# Side-chain changes in a minibinder against a Bacillales DUF309 domain-containing protein

Target sequence: MRRKPNADNGSEEWGMLRKEPNFIAFLYFFNEERDYFECHEVMEELWLEHGRHPLLQGLLQVAVGLYHCRNGNGRGARKLLRQAADKLERYPADALGLELDTLLGEVRTYLAGLAAAGDDADAFGFYDLTIRMHDGVLEEQVRAYAARRRENGAADAAP

Starting minibinder: SRAVKKRAFSLIVKIGKAALAGDDKAADEYSDELIDVMEENGVPLEKVVFAFYEAGQEELFPRFHKRYRRRQQ

The site is mostly helical, with acidic target residues (Glu38, Glu41, Glu44), aromatic ones (Phe37, His40, Tyr67, His68) and a polar stretch from Asn71 to Lys79. The 73-residue binder meets it with helix 1, the end of helix 3, a loop and the start of helix 4. All structures and binding outcomes here are computed, and none is measured.

Each mutant is built on and compared with the reference, the best design so far. Changes are always in the binder, and target residues are identified as such.

## 1. Lys5Arg and Lys14Gln

With Lys5Arg and Lys14Gln, predicted binding is stronger. Arg5 keeps the salt bridge to target Glu41 but gives up lysine's contacts with target Phe37 and Glu44, while Gln14 only grazes target Asn71. Along helix 1, Arg2 gains a salt bridge to target Glu41, Phe9 trades target His68 for Val64, and Val13 trades target Asn73 for Tyr67. This resettling may matter more than either new side chain. Both changes enter the reference.

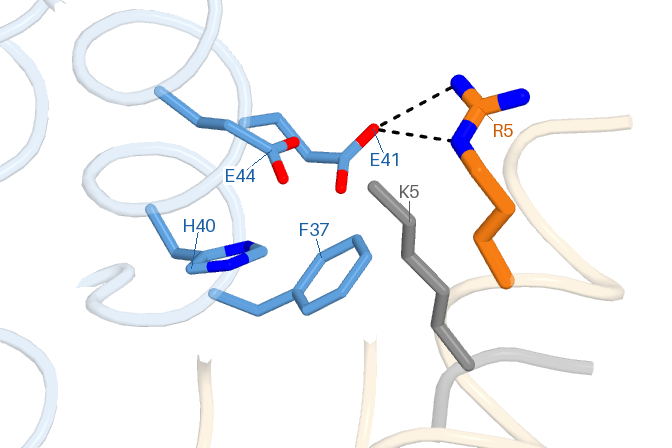
Lys5Arg near target Phe37, His40, Glu41 and Glu44, with the old side chain gray, the new one orange and target residues blue. Only one of the repeated predictions is pictured each time, with dashes for its possible hydrogen bonds; a bond that most other predictions lack is treated as absent in the text.

## 2. Arg2Leu and Glu59Gln

Arg2Leu with Glu59Gln gives a large predicted loss. Leu2 cannot replace arginine's salt bridges to target Glu38 and Glu41. The binder adopts a different pose, in which position 59, in helix 4, leaves target Lys79 for target Trp47 and Arg52. Removing charges at opposite ends of the interface may unsettle the original placement. Neither change is kept.

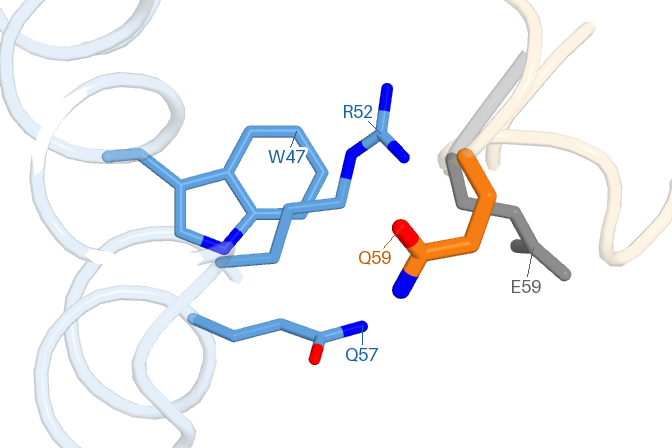
Glu59Gln near target Trp47, Arg52 and Gln57, with the old binder superimposed on the new pose.

## 3. Glu54Thr

Glu54Thr is predicted to improve binding greatly. In helix 3, Glu54 hydrogen-bonds to target His40 but lies against the like charge of target Glu44. Small, neutral threonine keeps the hydrogen bond and presumably relieves the repulsion. Neighboring Tyr53 now rests against target Trp47 and hydrogen-bonds to target Gln57. This mutant becomes the reference.

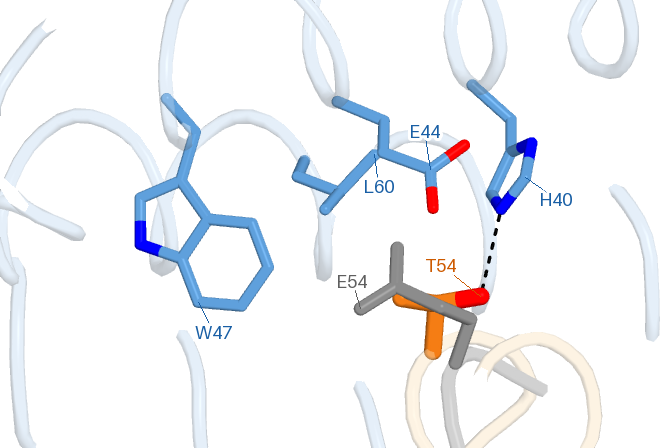
Glu54Thr beside target His40, Glu44, Trp47 and Leu60.

## 4. Phe9Val, Gly16Ser and Gly56Tyr

Predicted binding is much weaker with Phe9Val, Gly16Ser and Gly56Tyr. The Phe9 ring spans target Phe37, His40, Val64 and Tyr67, whereas valine reaches only Phe37. Ser16 adds a hydrogen bond to target Asn73, and Tyr56, in the loop, meets target His68 but loses glycine's backbone hydrogen bond to target Lys79. Lost aromatic packing and a disturbed loop are both plausible causes. The reference stands.

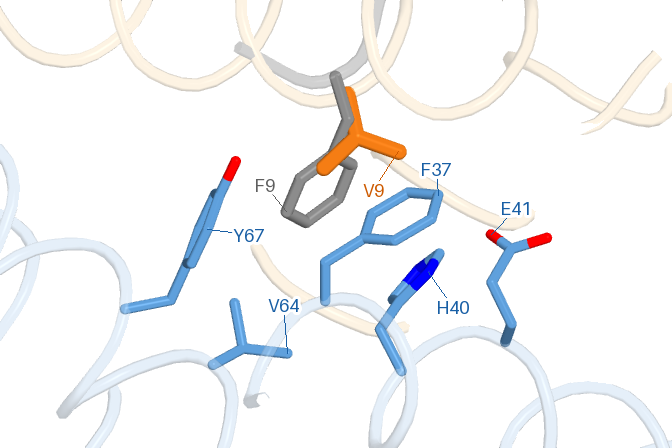
Phe9Val among target Phe37, His40, Glu41, Val64 and Tyr67.

## 5. Gln57Glu

Gln57Glu brings a predicted loss. At the start of helix 4, glutamate retains glutamine's contact with target His68 and adds a hydrogen bond to target Asn73 and a salt bridge to target Arg75. Binder Lys17 also gains a hydrogen bond to the backbone of target Asn71. These favorable-looking contacts do not explain the outcome, and the change is set aside.

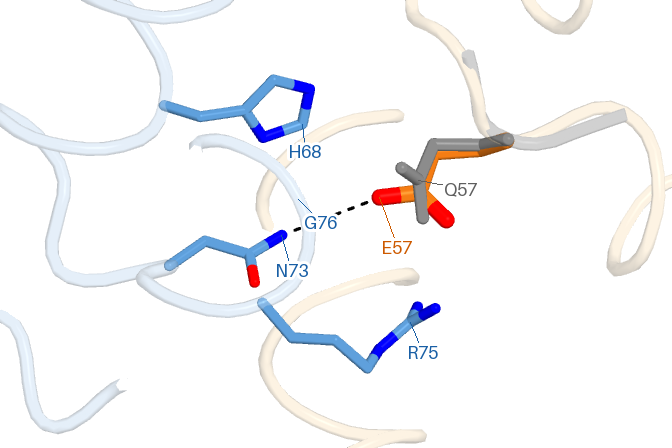
Gln57Glu near target His68, Asn73, Arg75 and Gly76.

## 6. Arg5Val, Lys17Gln and Phe50Asn

Together, Arg5Val, Lys17Gln and Phe50Asn are predicted to impair binding severely. Val5 exchanges the salt bridge to target Glu41 for contact with target Phe37, and Gln17 keeps target Asn73 but loses Gly72. In helix 3, Phe50 lies against target Glu44, Trp47 and Leu48, a surface that small, polar asparagine scarcely reaches. Uncovering this largely hydrophobic patch probably contributes, though no change is isolated. All are discarded.

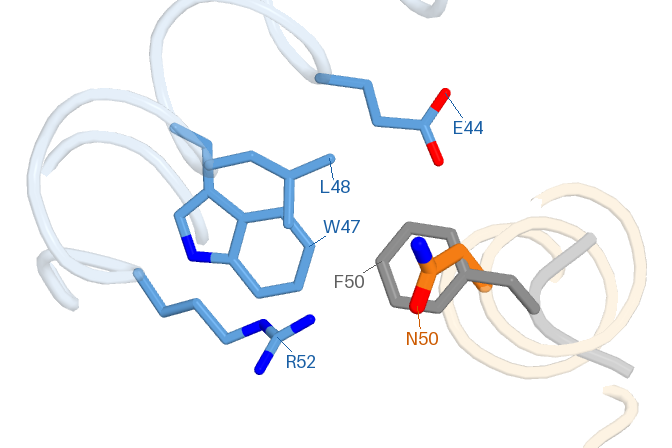
Phe50Asn near target Glu44, Trp47, Leu48 and Arg52.

## 7. Leu20Asn, Gln57Glu and Arg70Ala

Leu20Asn, Gln57Glu and Arg70Ala yield a predicted gain. Asn20, in helix 1, keeps leucine's contact with target Arg75, and its amide adds a hydrogen bond to target Asn73. Glu57 bonds to the same asparagine, this time without bridging to target Arg75, and binder Glu59 loses its salt bridge to target Lys79. Position 70 makes no lasting target contact before or after.

Since Gln57Glu alone gives a predicted loss, the benefit seems to require at least one companion, most plausibly Asn20. All three changes are carried forward.

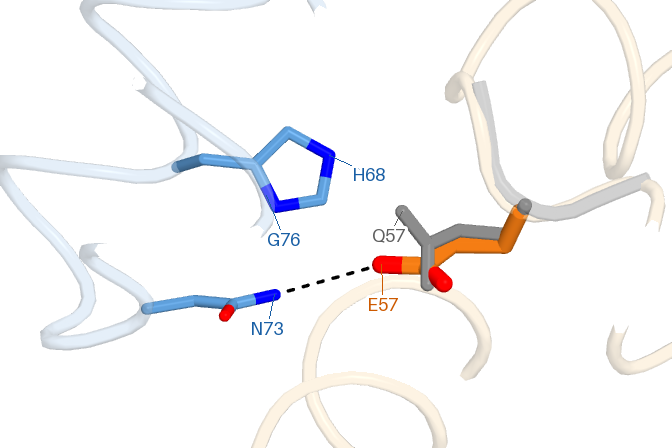
Gln57Glu beside target His68, Asn73 and Gly76.

## 8. Arg5Lys

The reversion Arg5Lys leaves predicted binding essentially unchanged. Either side chain forms the salt bridge to target Glu41, suggesting that any long, basic residue serves here. The reference keeps Arg5.

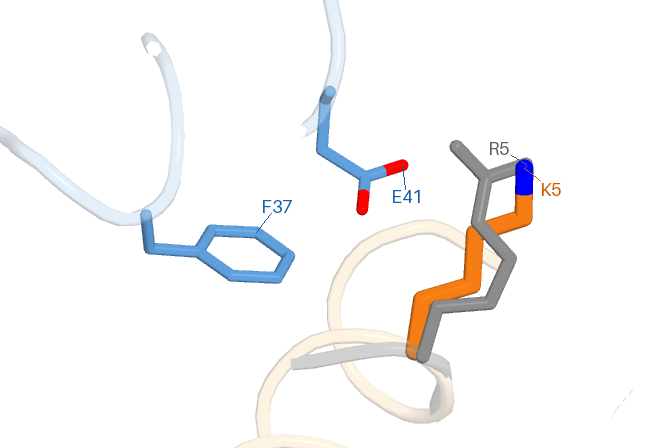
Arg5Lys near target Phe37 and Glu41.

## 9. Lys17His and Glu59Gln

For Lys17His with Glu59Gln, predicted binding is weaker. His17 still lies against the target's Gly72–Asn73 loop, but its hydrogen bond moves from the backbone of target Asn71 to that of Gly72. Gln59 hydrogen-bonds to target Lys79, which glutamate only brushed. The contacts offer no clear cause, although each change removes a charge. The reference is retained.

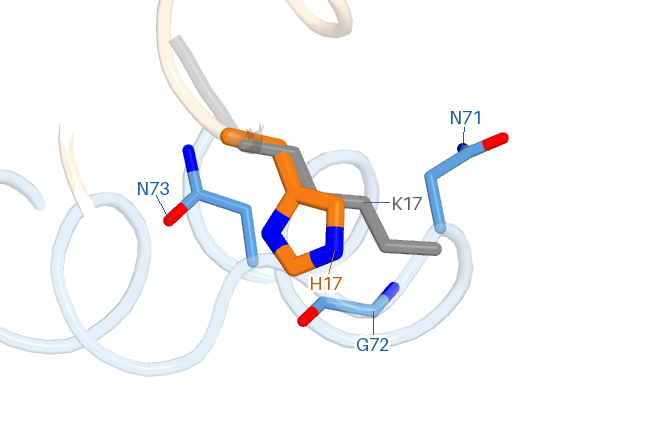
Lys17His beside target Asn71, Gly72 and Asn73.

## 10. Arg2Lys, Phe9Arg and Asn20Ala

A large predicted loss follows Arg2Lys, Phe9Arg and Asn20Ala. No reliable pose emerges, so new contacts cannot be described. Lys2 preserves the charge, but Ala20 cannot make asparagine's hydrogen bond to target Asn73, and Arg9 puts a charge where a ring met target Phe37, His40, Val64 and Tyr67. That mismatch is the likeliest cause, consistent with mutant 4. None is adopted.

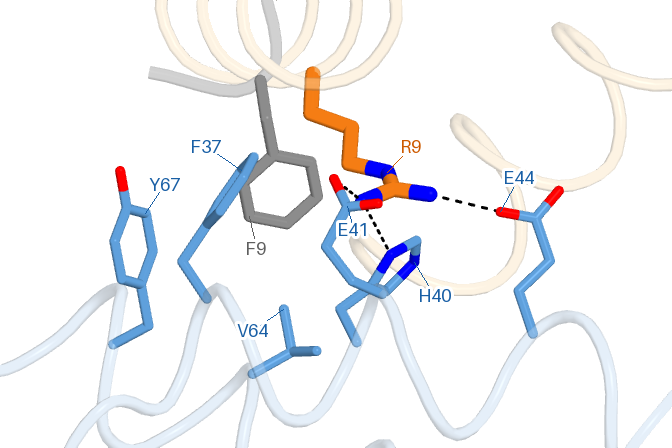
Phe9Arg near target Phe37, His40, Glu41, Glu44, Val64 and Tyr67.

## 11. Ser10Asp, Lys17Arg and Tyr53Asp

Ser10Asp, Lys17Arg and Tyr53Asp are predicted to impair binding. Asp10 hydrogen-bonds to target Tyr67, which serine hardly reached. Arg17 stays against target Gly72 and Asn73 but loses the bond to target Asn71. Asp53 abandons tyrosine's contacts with target Trp47 and Gln57, and the loss of this ring may outweigh the new hydrogen bond. The reference is unaltered.

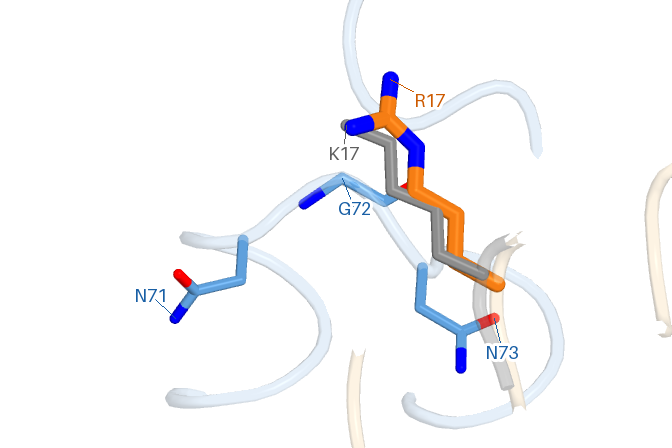
Lys17Arg near target Asn71, Gly72 and Asn73.

## 12. Arg2Met, Asn20Arg and Phe50Tyr

With Arg2Met, Asn20Arg and Phe50Tyr, predicted binding falls sharply. Met2 touches target Phe37 and Glu38 without forming salt bridges. Arg20 brings positive charge close to target Lys79, and neither it nor binder Glu57 bonds to target Asn73. Tyr50 hydrogen-bonds to target Arg52 instead of covering target Glu44, Trp47 and Leu48. Repulsion and lost packing could each contribute, and the mutant is dropped.

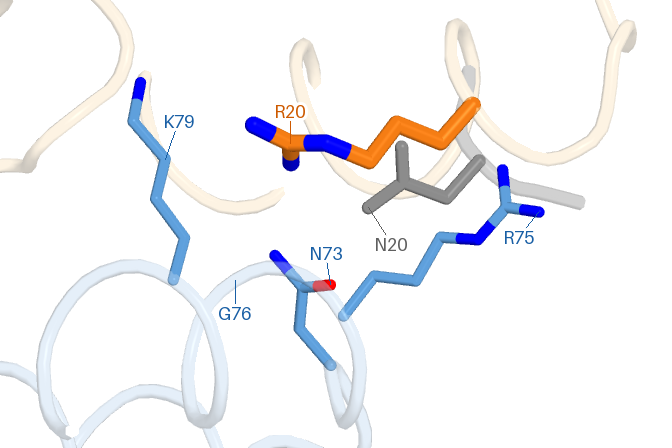
Asn20Arg near target Asn73, Arg75, Gly76 and Lys79.

## 13. Arg2Glu

Arg2Glu makes little difference to predicted binding. Yet it removes the salt bridges to target Glu38 and Glu41 and places a like charge near Glu38. These pairings, at the tip of helix 1, apparently count for little, so their loss alone is unlikely to explain mutants 2 and 12. Arg2 stays.

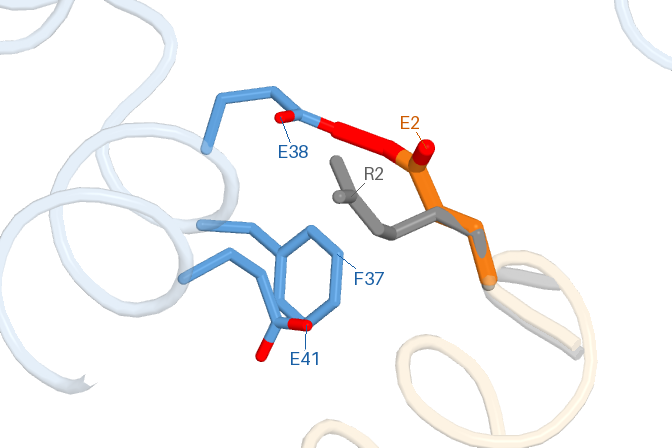
Arg2Glu near target Phe37, Glu38 and Glu41.

## 14. Lys6Leu, Gly16Tyr and Thr54His

Lys6Leu, Gly16Tyr and Thr54His produce a large predicted loss. Leu6 meets target Phe37 as lysine did. Tyr16 adds bulk where glycine skimmed target Asn73, and contacts target His68, which binder Glu57 now leaves. His54 gives up threonine's hydrogen bond to target His40 and lies against target Trp47 and Leu60. Either new ring may be too large for the existing fit. No change is kept.

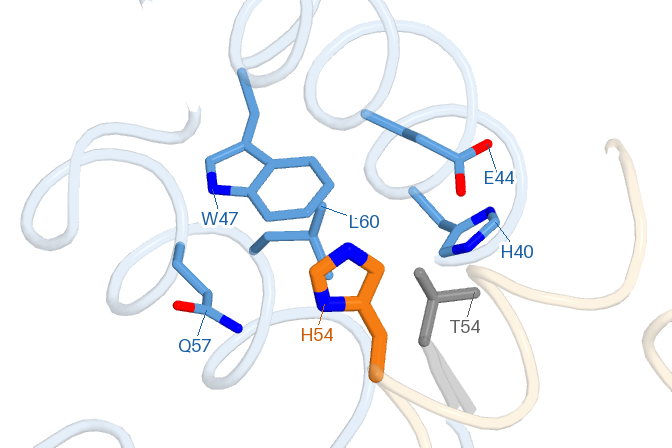
Thr54His among target His40, Glu44, Trp47, Gln57 and Leu60.

## 15. Glu59Asp

Predicted binding holds level with Glu59Asp. The shorter acid turns a glancing contact with target Lys79 into a salt bridge, which may add little because binder Glu58 already pairs with that lysine. The reference keeps Glu59.

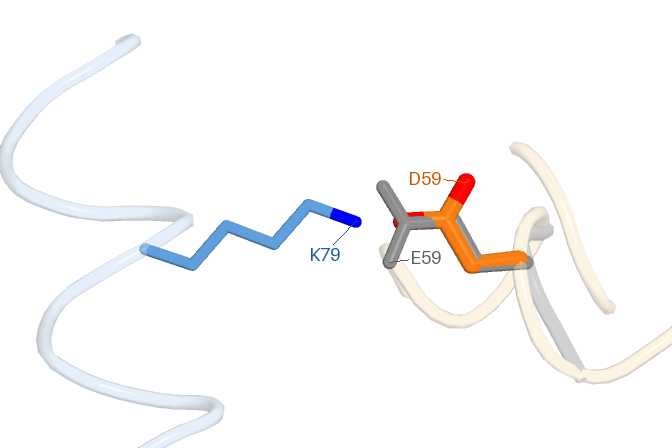
Glu59Asp beside target Lys79.

## 16. Lys17Arg and Arg69Glu

Lys17Arg with Arg69Glu gives neither a clear predicted gain nor a loss. Arg17 again keeps target Gly72 and Asn73 without bonding to target Asn71, and neither residue at position 69, in helix 4, engages the target steadily. The Asn71 bond therefore looks dispensable, pointing to Asp53 or Asp10 as the trouble in mutant 11. The reference stands.

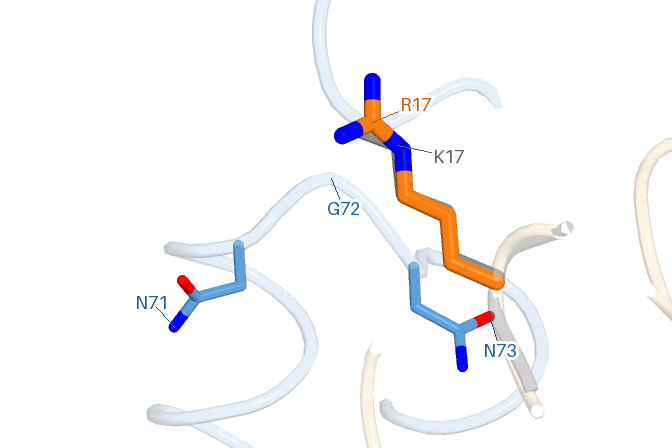
Lys17Arg alongside target Asn71, Gly72 and Asn73.

## 17. Ala55Tyr

Ala55Tyr is predicted to impair binding. At the end of helix 3, the backbone hydrogen bond to target His68 survives, and the new ring lies against target His40. Binder Phe9 loses that histidine, while Arg2 and Lys17 lose their bonds to target Glu41 and Asn71, respectively. Tyrosine appears to crowd helix 1 out of place, and Ala55 is retained.

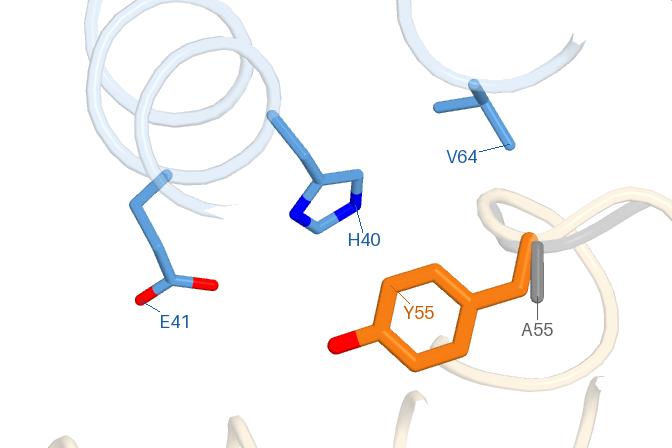
Ala55Tyr near target His40, Glu41 and Val64.

## 18. Gln14Lys

After the reversion Gln14Lys, predicted binding is about the same. Glutamine only grazes target Asn71, and lysine makes no lasting contact. Neither change from mutant 1 thus appears essential when undone singly in this later background. Gln14 stays.

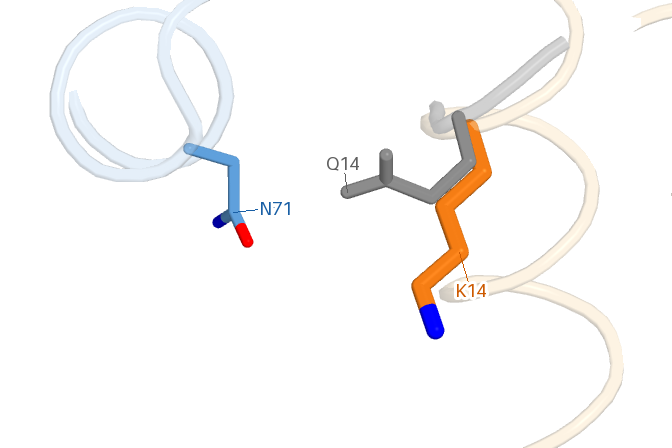
Gln14Lys near target Asn71.

## The best design

Mutant 7 is the best overall, carrying Lys5Arg, Lys14Gln, Leu20Asn, Glu54Thr, Gln57Glu and Arg70Ala. Its interface is confidently modelled, and its predicted binding is much stronger than that of the starting design.

Final sequence: SRAVRKRAFSLIVQIGKAANAGDDKAADEYSDELIDVMEENGVPLEKVVFAFYTAGEEELFPRFHKRYRARQQ

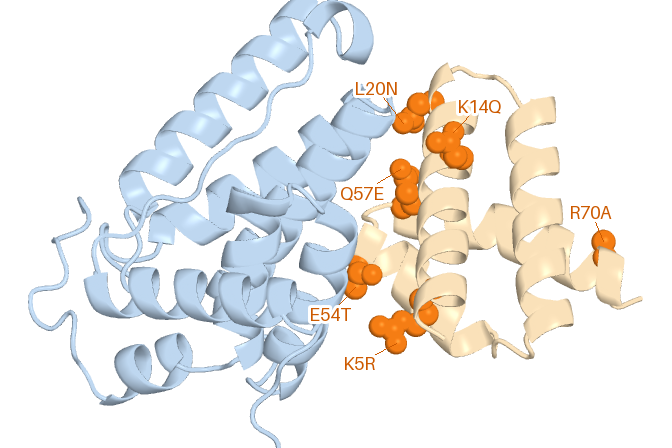
The final complex, with the target pale blue, the binder pale orange and side chains that differ from the start as orange spheres.

## What this target wants from a binder

The predictions most clearly favor a small, neutral hydrogen-bonding residue at binder position 54, with threonine engaging target His40 and sparing target Glu44 a like charge. Next to it, they prefer alanine to a bulky ring at 55.

They also favor an aromatic core: Phe9 against target Phe37, His40, Val64 and Tyr67, Phe50 against target Trp47 and Leu48, and Tyr53 against target Trp47 and Gln57. This evidence comes from combined changes, as does the preference for glycine at 16 and 56.

At the polar edge, the favored arrangement has Asn20 and Glu57 together bonding to target Asn73, with Glu58 paired to target Lys79. Lysine or arginine suits binder positions 5 and 17, either acid suits 59, and positions 2, 14 and 69 tolerate the swaps that leave the rest of the interface intact.

The predictions argue against acid beside target Glu44, added positive charge near target Lys79, replacement of the aromatic core, and bulk at positions 16 and 54 to 56. An extra salt bridge alone is no assurance of a predicted gain.